Designing a minibinder for a Streptomyces DUF4232 domain-containing protein

This site on the Streptomyces DUF4232 domain-containing protein poses a mixed chemical problem. Its strands and loops place oily side chains among hydroxyls, backbone groups and charges of both signs. A binder must cover the oily parts without stranding polar groups away from water.

Target sequence: MRGQGRAKRIGAGAGAMALAWVLVGCDSAMEAIGESLPTRRAEPCPEGGVRLAEGEGNSAMGLRVTDFQLVNCGWAAYVLEGYPEIRLLDGEDRPLQVDIGHGTNGVTSSAAGGDAPPQRVTLQPGQAATTRLLWRNLVTDSTVPAAEGRVLELVPKPGAPRLTLRLSAPVDLGNTGKLGLSAWSAFAR

Starting binder, 63 residues in three helices: QSYYERKYEEQLEEDAKFFSNLFSDDERNPNYGQRKDFFDIILEDYSPEEIKDYIEFLKEYLQ

All structures and effects here come from computation, with nothing measured at the bench. Target residues are always labelled as such; all others belong to the binder. Each mutant is built from and compared with the current lead, initially the starting design.

1. Q: Do F to R at position 18, F to V at 19 and E to Q at 44 weaken predicted binding? A: Yes, severely. In the lead, F18 and F19 on the first helix rest against target A60 and M61, while E44 hydrogen-bonds to target T108. The mutant has no reliable pose, plausibly because two oily rings give way to a charge and a small side chain.

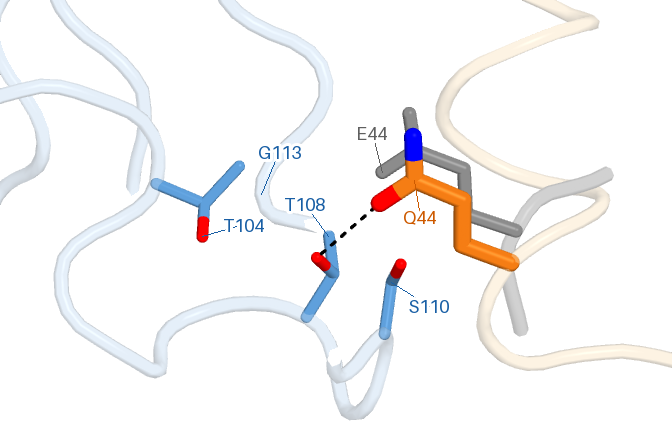
E to Q at position 44 near target T108 and S110, with the old side chain gray, the new one orange and target residues blue. Throughout, dashed lines are the polar contacts of just the one model drawn; the text follows the consensus of the predictions, so the two can differ.

2. Q: Do D to E at position 37, I to L at 42 and D to E at 45 sacrifice binding strength? A: No, predicted strength improves, and this becomes the current lead. All three sit on the second helix. E37 gains a salt bridge to target R132, and L42 settles against target A60, M61 and L63, which isoleucine only grazes. E45 keeps the salt bridge to target R136 and adds packing against target L63. Better reach and fit may both contribute.

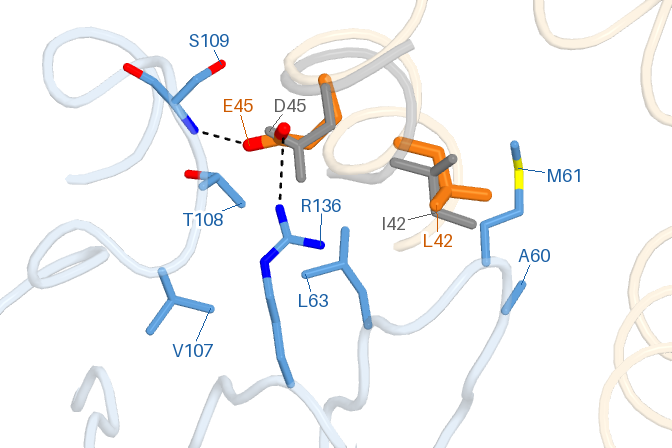
D to E at position 45 and I to L at 42, with target A60, M61, L63 and R136.

3. Q: True or false: D to M at position 15, D to L at 26, P to W at 30 and R to Q at 35 would boost affinity. A: False; predicted affinity plunges. No dependable pose emerges. Of the four original residues, only D15 engages the target firmly, hydrogen-bonding to the backbone of target M61. Methionine is a poor replacement for that bond, though the loop substitutions might also disturb the fold.

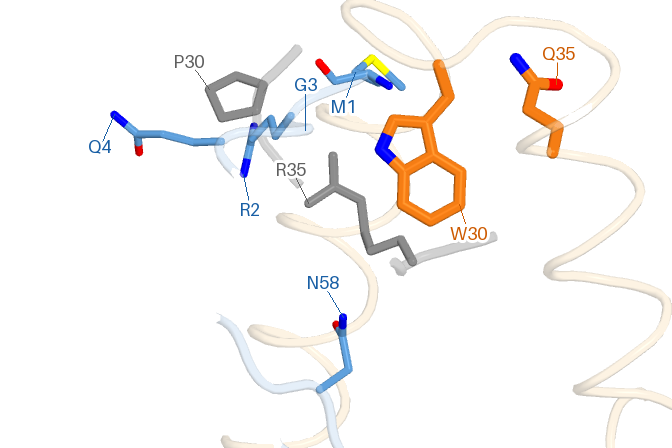
P to W at position 30 and R to Q at 35, overlaid on the lead's pose near target M1, R2 and N58.

4. Q: Do Y to Q at position 4, Q to R at 34 and L to Y at 42 weaken modelled binding? A: Yes, greatly. In the lead, Y4 meets target S142, Q34 meets target E56, and L42 fits against target A60, M61 and L63. Tyrosine may be too bulky at 42, but the mutant cannot be placed reliably enough to tell.

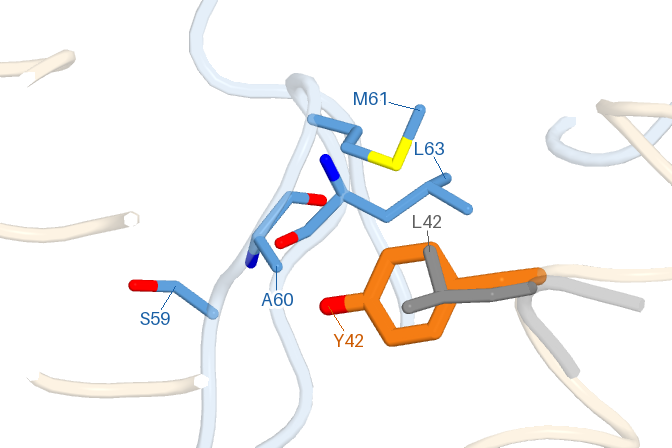
L to Y at position 42, overlaid on the lead's pose beside target A60, M61 and L63.

5. Q: Do N to E at position 31, Q to D at 34 and F to D at 38 sacrifice binding strength? A: Yes, the predicted loss is large. F38 normally lies across the target stretch from N58 to V65, while N31 and Q34 touch target E56. Removing the ring and placing acids near another acid could explain why no convincing pose remains.

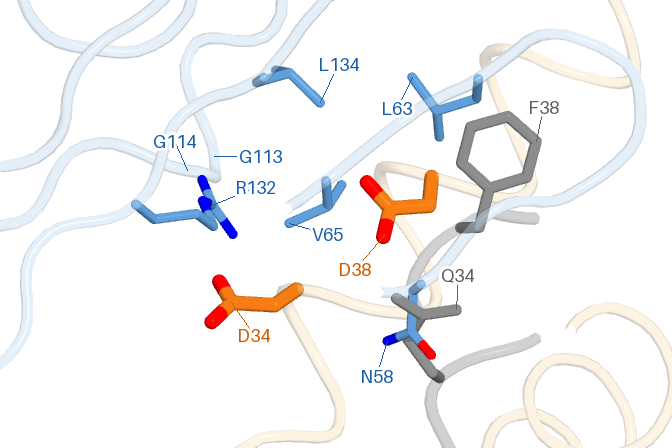
F to D at position 38 and Q to D at 34, with target N58, L63, V65 and R132.

6. Q: True or false: Q to V at position 11, D to S at 26 and E to Y at 37 would boost affinity. A: False; computed affinity falls steeply. Y37 leans on target R132 but cannot form glutamate's salt bridge. V11 only brushes target R64, position 26 stays out of contact, and the binder shifts. The lost charge pair may matter, but these contacts do not readily explain so large a drop.

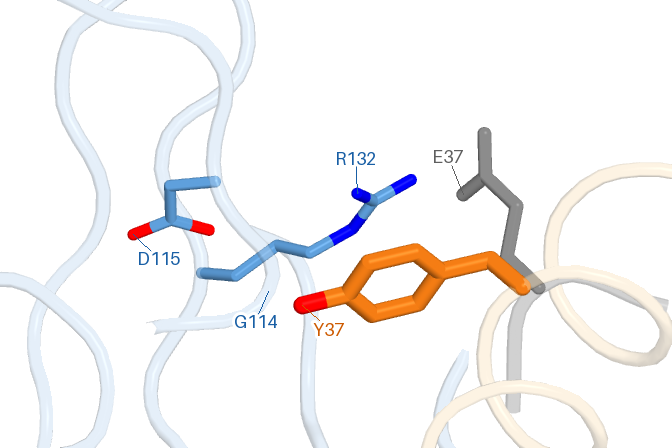
E to Y at position 37, with target G114, D115 and R132.

7. Q: Do F to Y at position 19, P to L at 30, Q to T at 34 and Y to V at 54 weaken predicted binding? A: Yes, by a wide margin. Y19 still covers target M61, but V54 on the third helix hardly reaches it, and T34 loses target E56. The binder shifts, and E45 loses its hydrogen bond to the backbone of target S109. The shorter side chains probably loosen the fit.

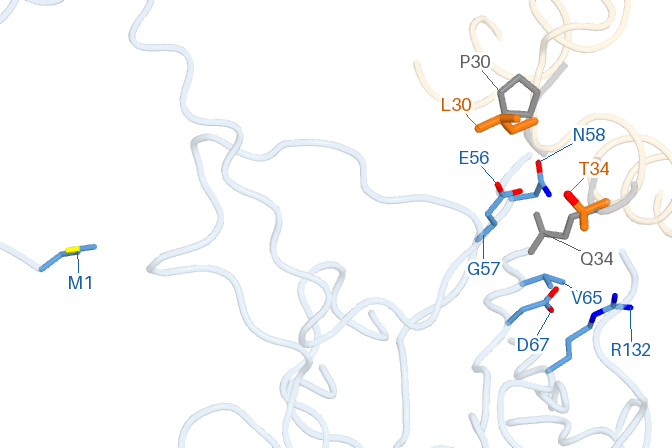
Q to T at position 34 and P to L at 30, with target E56, N58 and D67.

8. Q: Do Q to D at position 11 and E to D at both 37 and 45 sacrifice binding strength? A: No, predicted strength is roughly preserved, and the lead stays. Position 11 remains marginal, D37 gives up the bridge to target R132, and D45 still bonds to target S109 and R136. The bridge from 37 therefore looks dispensable, hinting that L42 matters to the second mutant's gain.

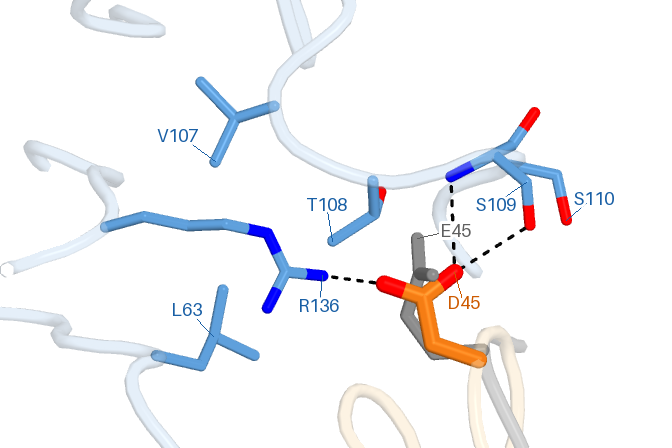
E to D at position 45, with target T108, S109 and R136.

9. Q: True or false: Q to N at position 11, F to A at 19, E to N at 27 and E to D at 45 would boost affinity. A: False; expected affinity drops sharply. No trustworthy pose results. Q11 and E27 have little or no target contact, and the previous mutant tolerates D45. Suspicion falls on A19, whose methyl group cannot cover target M61 as a ring does.

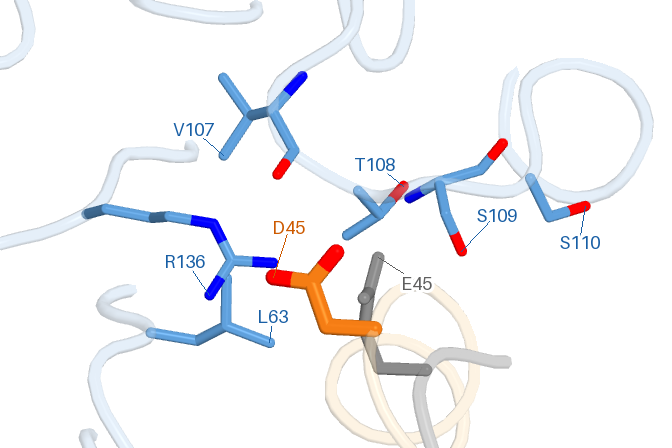
E to D at position 45, overlaid on the lead's pose near target S109 and R136.

10. Q: Do F to W at position 19, Q to A at 34 and F to N at 38 weaken computed binding? A: Yes, drastically. The mutant's placement is uncertain. Small, polar asparagine is unlikely to reproduce the broad contact of F38 with target A60, L63 and V65. Tryptophan may also crowd target M61, and alanine may fall short of target E56.

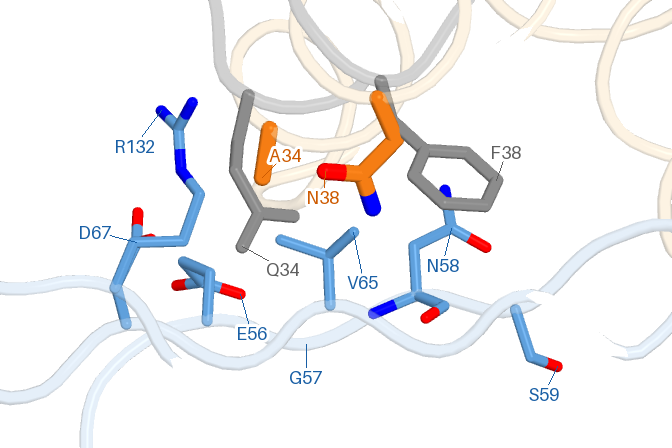
F to N at position 38 and Q to A at 34, with target E56, N58 and V65.

11. Q: Do K to R at position 7, E to I at 14, R to S at 28 and Y to H at 54 sacrifice binding strength? A: No, modelled strength improves, making this the current lead. Where K7 has no lasting contact, R7 pairs with target D172, hydrogen-bonds to the backbone of target N137 and rests on target V139. Arginine's broad, charged tip is well suited to serving several partners. I14 trades a salt bridge with target R64 for packing on target S59, H54 keeps contact with target M61, and S28 stays clear. The pose shifts, and Q11 gains a hydrogen bond to target N137. No substitution can claim sole credit.

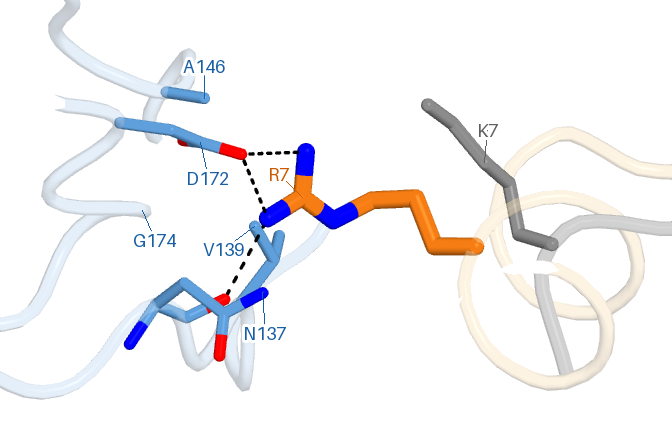
K to R at position 7, with target N137, V139 and D172.

12. Q: True or false: Y to F at position 4, N to E at 31 and E to D at 45 would boost affinity. A: False; predicted affinity stays about level, so the lead is unchanged. F4 keeps the ring against target V139 and S142 but loses tyrosine's hydrogen bond. E31 replaces a hydrogen bond to target E56 with a like charge, while D45 retains its polar partners. New packing on target L63 in the shifted pose may offset the costs.

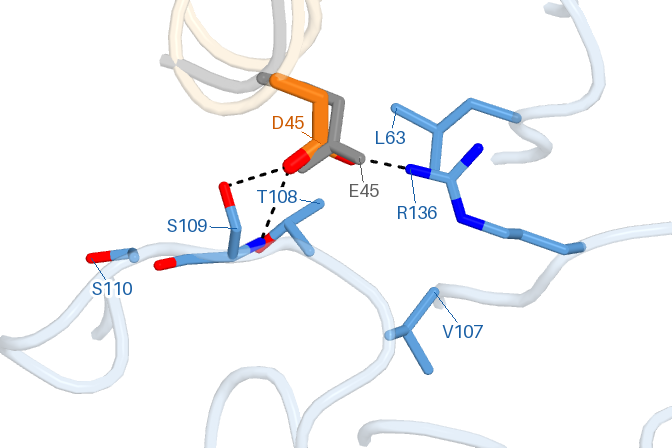
E to D at position 45, with target L63, S109 and R136.

13. Q: Do R to K at position 7, S to R at 28, L to I at 42 and E to D at 45 weaken predicted binding? A: Yes, they do. The binder shifts, K7 merely skims target N137, and I42 loses leucine's firm contact with target A60. R28 has no steady partner and D45 keeps its bonds, so positions 7 and 42 are the likelier causes.

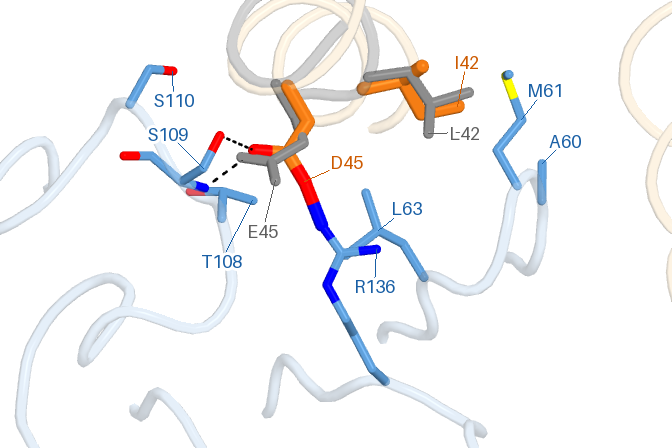
E to D at position 45 and L to I at 42, with target A60, L63 and R136.

14. Q: Do I to Y at position 14, D to E at 15 and E to W at 45 sacrifice binding strength? A: Yes, computed strength suffers badly. Every substitution enlarges an interface residue, and no credible pose survives. Tryptophan cannot supply the salt bridge to target R136, E15 may overshoot the backbone of target M61, and Y14 may crowd target S59.

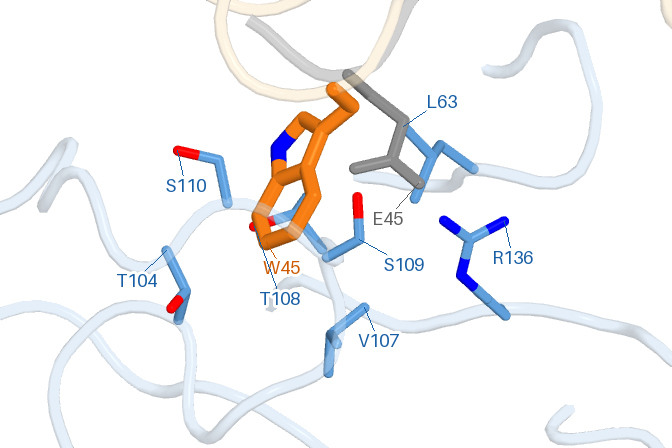
E to W at position 45, overlaid on the lead's pose near target T108, S109 and R136.

15. Q: True or false: Q to N at position 11, N to S at 31 and R to K at 35 would boost affinity. A: False; modelled affinity is about the same, and the lead stands. In a shifted pose, N11 hydrogen-bonds to target R64 as well as target N137, while S31 loses the bond to target E56. Position 35 still only grazes target N58. Gain and loss may simply cancel.

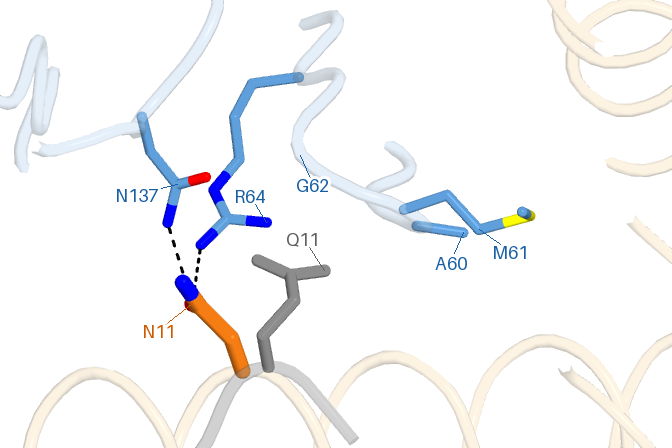
Q to N at position 11, with target G62, R64 and N137.

16. Q: Do D to E at position 15, L to Y at 42 and E to D at 45 weaken expected binding? A: Yes, heavily. The mutant finds no clear pose. Since D45 is tolerated elsewhere, the likely trouble is extra length at 15 or bulk at 42, both beside target A60. Each appears in an earlier steep loss, though neither is tested alone.

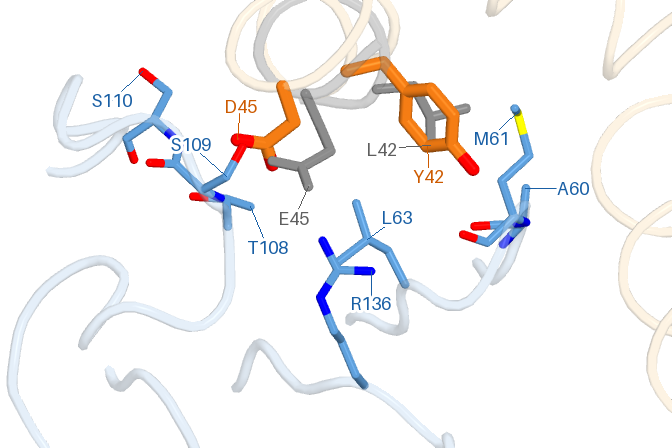
E to D at position 45 and L to Y at 42, overlaid on the lead's pose near target A60, M61 and R136.

17. Q: Do R to K at position 7, Q to E at 34 and E to D at 45 sacrifice binding strength? A: Yes, predicted strength declines. As the pose shifts, K7 keeps the bridge to target D172 but loses target N137 and V139. E34 puts a negative charge beside target D67, where glutamine offers a hydrogen bond. D45 holds its polar contacts, pointing to the other two substitutions.

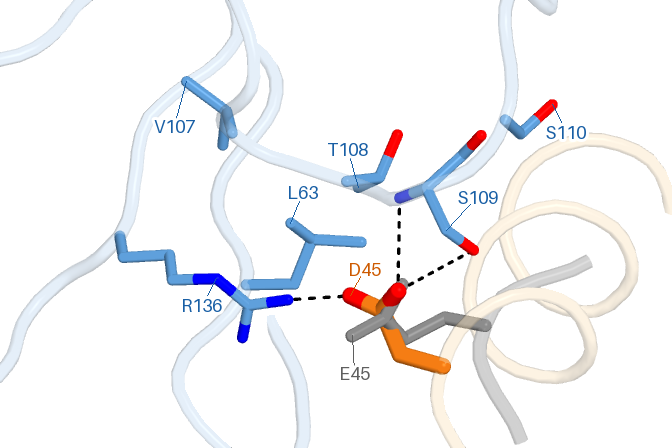
E to D at position 45, with target S109, S110 and R136.

18. Q: True or false: R to H at position 7, Q to L at 11, S to W at 24 and E to L at 45 would boost affinity. A: False; computed affinity is far lower. The binder moves, and none of the new side chains holds a steady target contact. Losing the polar links to target S109, R136, N137 and D172 probably removes much of what positions it.

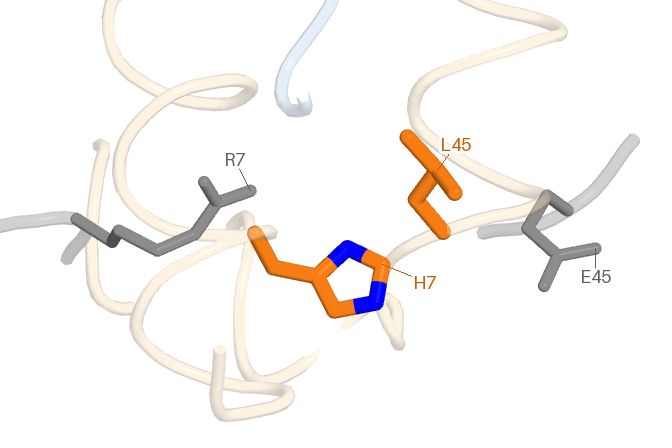
E to L at position 45 and R to H at 7, with the lead overlaid on the new pose and no target residue close enough to draw.

The best design is mutant 11, predicted to bind far better than the start. It carries E37, L42 and E45 from mutant 2, plus R7, I14, S28 and H54.

Final sequence: QSYYERRYEEQLEIDAKFFSNLFSDDESNPNYGQRKEFFDILLEEYSPEEIKDHIEFLKEYLQ

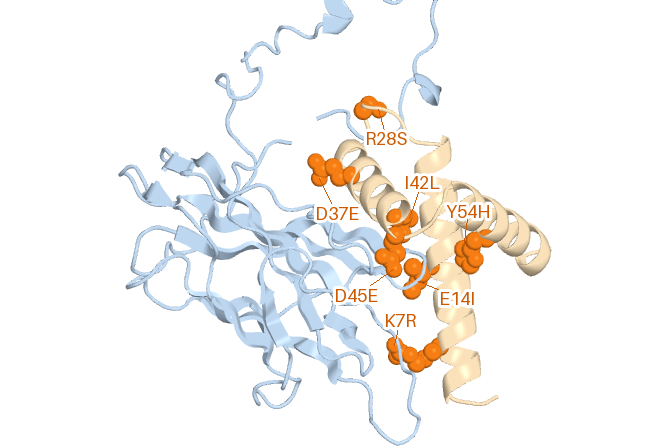
The final complex, with the target pale blue, the binder pale orange and side chains that differ from the start as orange spheres.

What does this target want? Because the substitutions come in groups, the lessons are inferences. The predictions favor close hydrophobic packing along the target stretch from N58 to V65: phenylalanines at 18, 19 and 38, and leucine at 42. Y46, I51 and a ring at 54, either histidine or tyrosine, help surround target M61.

Around that core, they favor well-matched polar groups: aspartate at 15 for the backbone of target M61, either acid at 45 for target S109 and R136, and arginine at 7 for target N137, V139 and D172. An aromatic ring at 4, an amide at 11 and neutral glutamine at 34 suit the edges, while position 31 is more forgiving.

The predictions disfavor mutants that strip out the core rings, enlarge positions 15 or 42, replace the acid at 45 with an oily side chain, or put an acid at 34 beside target E56 and D67.